# A helical minibinder against a peptide ABC transporter permease

A threonine sits in a strand at the heart of this site, hydrogen-bonded to the backbone of the binder's second helix. It belongs to the target, a peptide ABC transporter permease from Alicyclobacillaceae, of which the sequence below may be a single domain. The binder is a 77-residue minibinder.

Target sequence: MRVEYWCKHCNHFVGSLDRPGWNEHDVELNCGLTSLTPVERNESVAYNREHGVVVVQTVCDYCQQALESHPELLVEGKLLQ

Starting binder: SPSIEEQIAEFIPEARERIAALRAKGAPIDIALRIYALAMSKINQYRDSGDPADERKVRRAMSRLLNLLTRLEAAAQ

Predicted starting complex, target first:
């Protein structure tokens, strides 16, 4: 499978991993997705089984820097966009 | 000082445990979960390349998540 990472907040492509021998279980185990609840998984991970792609919604380095500069947003659970 | 693989081995269970504890308290963990996924992607990229530049990205990503968790824990009391 291929794993693609996209930023939830700025919608930019962040990066990808190419793992042709991995199935969905291997992706979940090795990419830190096993601790997600079903609701969290549905909101952050999309499987395109026809094309062998998993899309993961993350927070890119630029958006992380913005959160670090405005720590009050972390307490409120919101990001300025 | 510990190797990058030793640091990764300590980081993974620590992050999982602290996120789970925060979730149990009802703390907002959405951003932490997404940053954890990115840190794992950087770990996987480092394991492919072995490049010192990628190792530095892993160390930074792990530090960022742990700092975020500390802030969330302080807010959750």
């Amino acid at each position: 499978m291929r794993v693609e990472y996209w930023c939830k907040h700025c919608n930019h492509f962040v990066g990808s991993l190419d793992r042709p021998g991995w199935n969905e279980h291997d992706v979940e185990l090795n990419c830190g997705l096993t601790s997600l609840t079903p609701v969290e998984r549905n909101e952050s991970v999309a499987y395109n089984r026809e094309h062998g792609v998993v899309v993961v919604q993350t927070v890119c380095d630029y958006c992380q820097q913005a959160l670090e500069s405005h720590p009050e947003l972390l307490v409120e659970g919101k990001l300025l966009q | 000082s510990p190797s990058i693989e030793e640091q990764i081995a300590e980081f993974i269970p620590e992050a999982r445990e602290r996120i789970a504890a925060l979730r149990a308290k009802g703390a907002p963990i959405d951003i932490a979960l997404r940053i954890y996924a990115l840190a794992m992607s950087k770990i996987n990229q480092y394991r492919d390349s072995g490049d010192p530049a990628d190792e530095r990205k892993v160390r930074r990503a792990m530090s960022r998540l742990l700092n975020l968790l500390t802030r969330l824990e302080a807010a959750a009391q």

All structures and outcomes here are computed predictions, and none comes from an assay. Each round makes one or more swaps in the binder and compares the variant with the running best, initially the starting design.

## The central strand and its flanks

Q: In round 1, what does R16G + L38V do?

A: The variant scores far below the starting design. In helix 1, binder R16 hydrogen-bonds to target T34, whereas glycine keeps no lasting contact. In helix 2, binder L38 rests against target T58, and valine meets V59 instead. Glycine and valine both favor helices less than the residues they replace, which may add to the cost of the lost hydrogen bond.

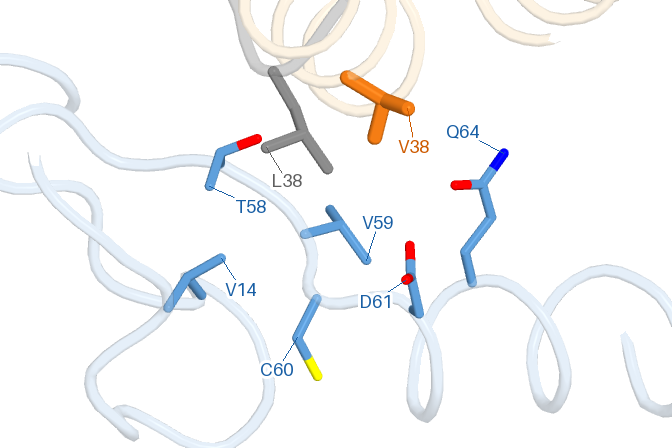
L38V near target T58, V59 and C60, with the old side chain gray, the new one orange and target residues blue. Throughout, dashed lines are the polar contacts of just the one model drawn; only those that persist from model to model count as bonds in the text.

Q: Round 2 tries K42L + R64V. How does it fare?

A: The modelled interface deteriorates sharply. Binder K42 in helix 2 forms a salt bridge with target D61, and binder R64 in helix 3 bridges to target D61 and E68. The variant cannot be placed reliably, so its contacts are unknown. Removing both positive charges probably leaves this acidic patch without partners.

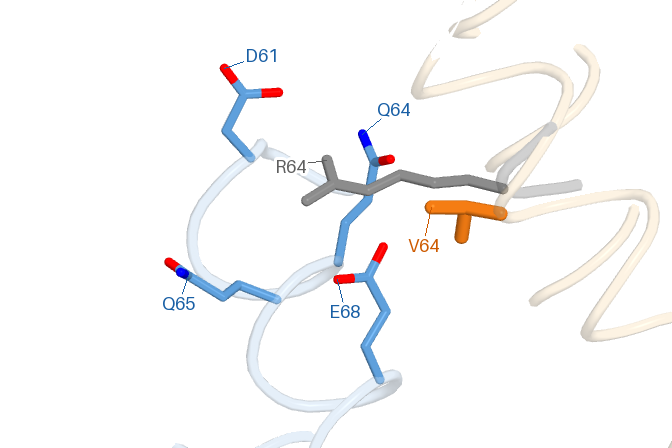
R64V beside target D61, Q64, Q65 and E68.

Q: What follows from R34S + N44E in round 3?

A: The pair is predicted to destabilize the complex greatly. Binder R34 lies along target K8, Q57, T58 and V59 and hydrogen-bonds to the Q57 backbone. Farther along helix 2, binder N44 touches target L17 and bonds to the backbone of target N30. No dependable binding geometry emerges for the variant. Serine may be too short to cover the strand, and glutamate lacks asparagine's hydrogen-bond donor.

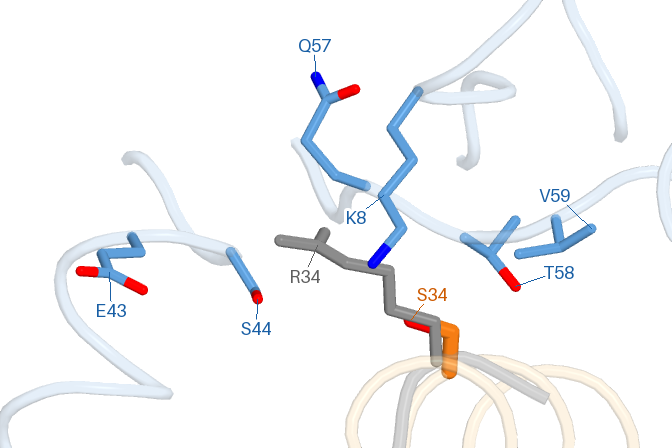
R34S among target K8, Q57, T58 and V59.

Q: How does L38M + R71E compare in round 4?

A: It scores below the running best. Binder M38 keeps leucine's contact with target T58 and also reaches V14. In helix 3, binder R71 only grazes target L67, E68, P71 and L74, and its replacement has no consistent partner. The contacts do not explain the loss, though a new negative charge near target E68 could contribute.

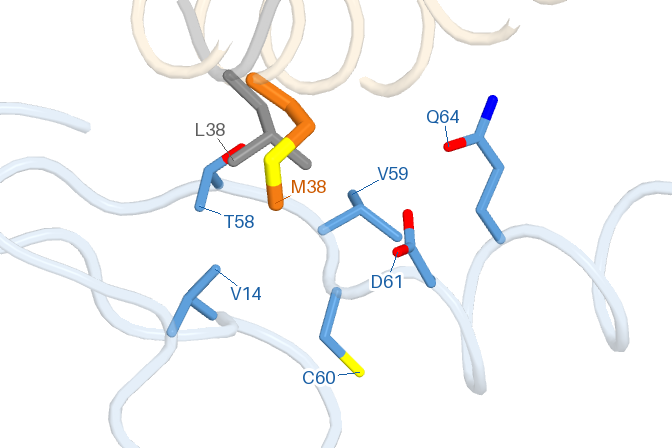
L38M with target V14, T58 and V59.

Q: Round 5 makes N44I + R64M. What is the effect?

A: The swaps are expected to reduce affinity. Binder I44 touches target L17 and N30, but its side chain cannot hydrogen-bond. Binder M64 stays against target Q64 while giving up the salt bridges to D61 and E68. Nonpolar contact seems a poor substitute at one or both positions, and the starting design remains the running best.

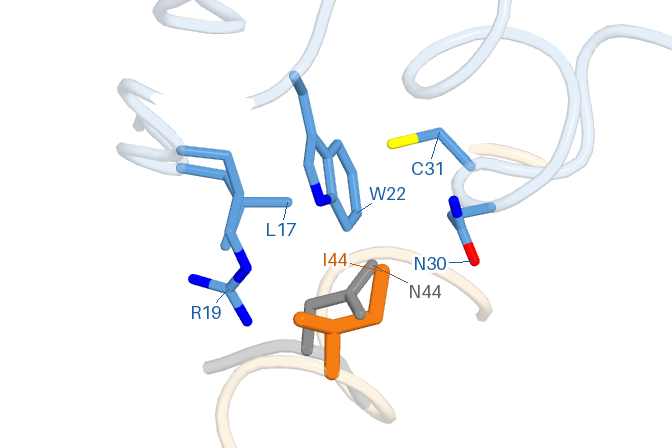
N44I next to target L17, W22 and N30.

## The early turns of helix 2

Q: What happens with D30E + I35Y in round 6?

A: The modelled interface improves greatly, and both swaps carry forward. Binder I35 touches only target Q64, while tyrosine spreads across V59, Q64 and L67. Binder E30, like the aspartate before it, sits near the like charge of target E43. Nearby, binder L38 gains a backbone hydrogen bond to target T58 and shifts its side-chain contact to C60. The ring's broader coverage is a plausible cause, although this round does not separate the swaps.

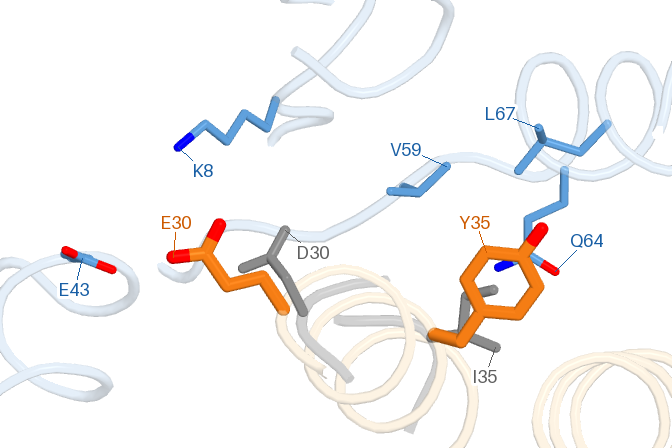
I35Y + D30E with target K8, E43, V59, Q64 and L67.

Q: Round 7 introduces R16E + R34E. Where does it rank?

A: It scores above the running best and takes its place. Binder R16 by now only brushes target T34 and S35, and E16 settles against S35. Binder R34 sits near the positive target K8, whereas E34 contacts that lysine, hydrogen-bonds to target H9 and keeps the backbone bond to T58. Binder E30 also gains a salt bridge with target K8. Better charge matching may help, but either swap could be responsible.

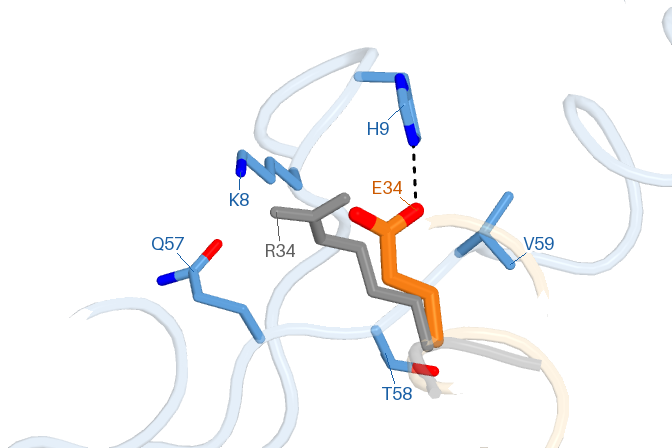
R34E facing target K8, H9, T58 and V59.

Q: In round 8, what does L33A do by itself?

A: It is predicted to be deleterious. Binder L33 nestles against target L36 and E40, while alanine scarcely reaches L36. Since nothing else is swapped, the loss belongs to this position, most likely because a methyl group leaves the space poorly filled.

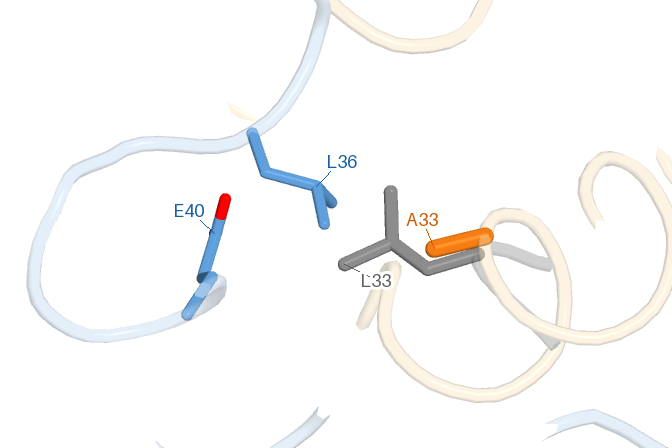
L33A opposite target L36 and E40.

## Along helix 2 and across to helix 3

Q: How does round 9, N44Y + Q45M, turn out?

A: The variant scores far below the running best. Binder Y44 retains asparagine's contact with target L17 and its bond to the N30 backbone, and adds W22. Binder Q45 skims target S16 and L17, while methionine lies against both and G15. Binder M40 loses target G32, but the contacts offer no clear reason for so large a drop.

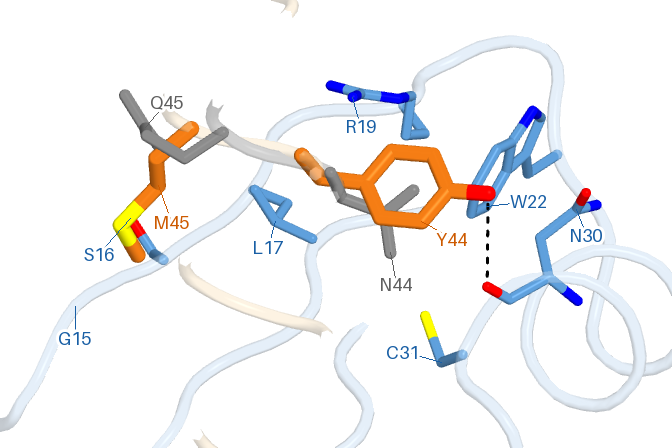
N44Y + Q45M near target G15, S16, L17, W22 and N30.

Q: Round 10 combines E16Q + N44Y. What results?

A: The modelled interface deteriorates. Binder Q16 touches target S35 just as glutamate does. Binder Y44 again meets target L17, W22 and N30, and binder M40 again loses target G32. Tyrosine is common to this round and the previous one, suggesting that its bulk fits poorly despite the added contacts, though it is not tested alone.

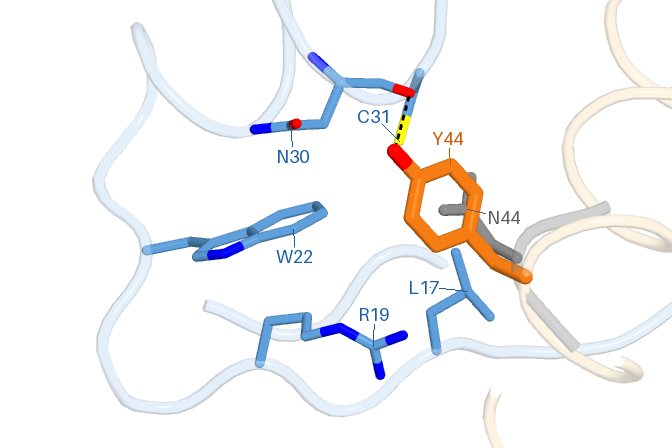
N44Y beside target L17, W22 and N30.

Q: What is the outcome of Y35R in round 11?

A: The swap is predicted to destabilize the complex. Binder R35 keeps target Q64 and forms a salt bridge with E68, but gives up tyrosine's contacts with V59 and L67. The bridge from binder K42 to target D61 also disappears. This single swap favors tyrosine over arginine, probably because the ring covers nonpolar surface better.

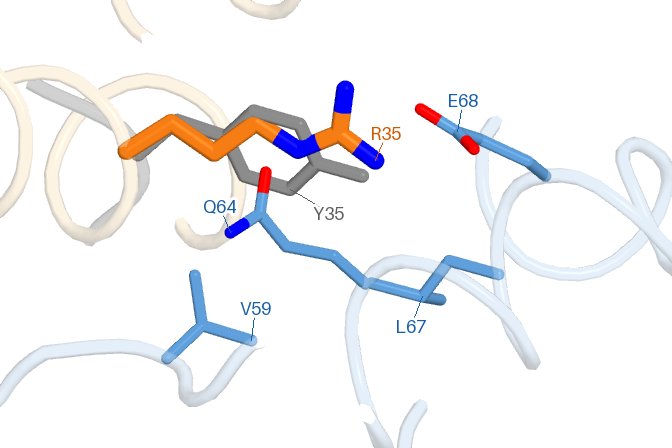
Y35R among target V59, Q64, L67 and E68.

Q: Where does E34R + N44L land in round 12?

A: It is predicted to be roughly neutral and is not carried forward. Binder R34 trades glutamate's hydrogen bond to target H9 for one to target S44, and again approaches the like charge of K8. Binder L44 loses the bond to the target N30 backbone but touches L17, W22 and C31. Both swaps may matter little, or their effects may cancel.

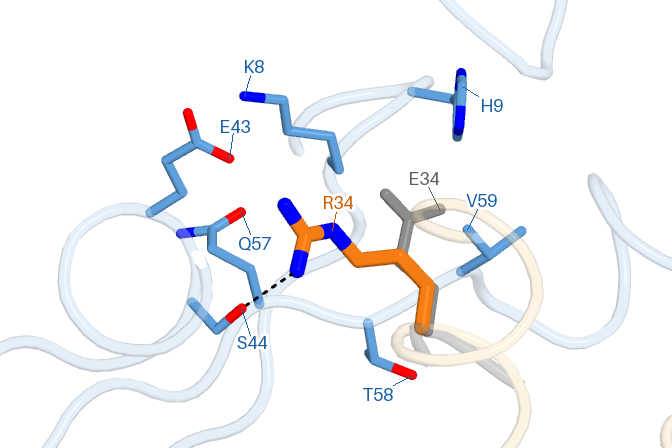
E34R with target K8, H9, S44 and T58.

Q: Round 13 pairs E34R + Y35R. How does it score?

A: It scores far below the running best. Binder R34 loses target H9 and lies against K8, though it bonds to S44 and the Q57 backbone. Binder R35 loses target L67 while bridging to D61 and bonding to Q64 and the V59 backbone. The drop is larger than for Y35R alone, so R34 appears costly in this setting, perhaps because adjacent arginines crowd positive charge together.

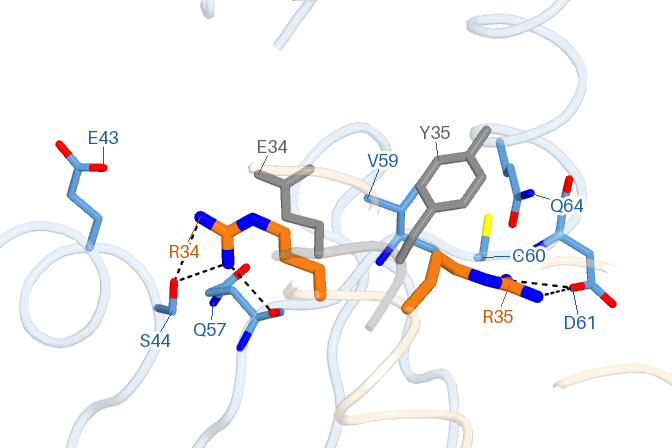
E34R + Y35R near target S44, Q57, V59, D61 and Q64.

Q: What does L33V + R64E bring in round 14?

A: It is expected to reduce affinity substantially. Binder V33 keeps target L36 but no longer reaches E40. Binder E64 replaces arginine's salt bridges with a negative charge close to target E68, and binder K42 loses its bridge to target D61. Repulsion is a likely cause, and round 8 suggests that shortening L33 costs something too.

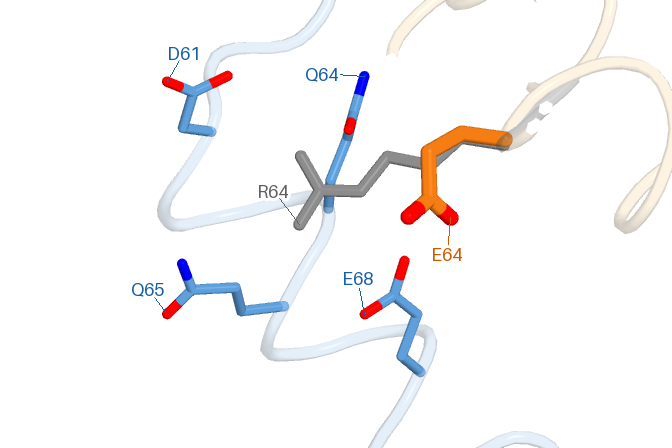
R64E facing target D61, Q64 and E68.

## The middle of helix 2

Q: In round 15, what comes of E34R + M40Q?

A: The variant scores about level with the running best, which stays in place. Binder Q40 touches target C31 and G32 as methionine does. Binder R34 loses the bond to target H9, and binder E30 loses its bridge to target K8. Together with round 12, this cautions against crediting E34 alone for the gain in round 7.

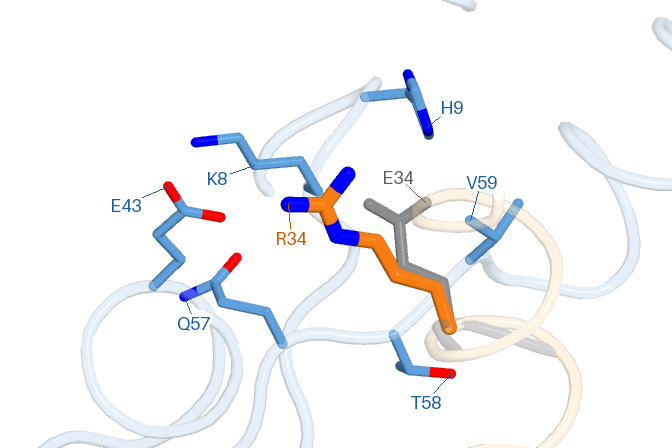
E34R beside target K8, H9, Q57 and T58.

Q: Round 16 tries S41W. How does it compare?

A: The swap is expected to enhance affinity, and the variant becomes the running best. Binder S41 touches only target Y5. Tryptophan keeps that contact, extends over target V14, G15 and L17, and hydrogen-bonds to the S16 backbone. Binder Q45 also closes on target L17. The indole probably suits these strands because it combines a broad nonpolar face with a hydrogen-bond donor.

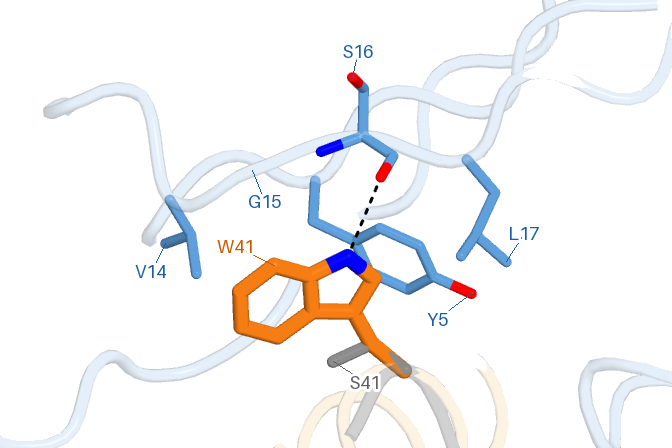
S41W against target Y5, V14, G15, S16 and L17.

## The whole interface

The best design overall carries R16E + D30E + R34E + I35Y + S41W and scores far above the start, with a confidently predicted interface.

Final binder: SPSIEEQIAEFIPEAEERIAALRAKGAPIEIALEYYALAMWKINQYRDSGDPADERKVRRAMSRLLNLLTRLEAAAQ

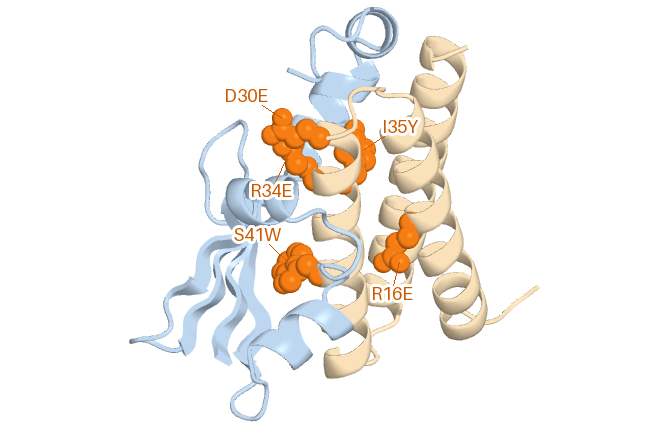
The final complex, with the target pale blue, the binder pale orange and the side chains that differ from the start as orange spheres.

The predictions favor an interface carried by helix 2, with large side chains at particular places. Single swaps give the clearest support: tryptophan at binder position 41 over target Y5, V14 and L17, tyrosine at 35 against target V59 and Q64, and leucine at 33 against target L36 and E40.

Around that core, they favor complementary charges, although the evidence comes from paired swaps. Binder K42 and R64 serve the acidic patch of target D61 and E68. Binder E30 and E34 suit target K8 and H9, yet arginine at 34 can score about as well when Y35 is present. Salt bridges from binder R23 to target E40 and binder D48 to target R19 persist but go untested.

The predictions argue against shrinking binder L33, putting arginine at 35, or removing or reversing the charge at 64. Less directly, they favor keeping leucine at 38 and asparagine at 44, where leucine may be tolerated but both variants with tyrosine score lower despite its wider reach.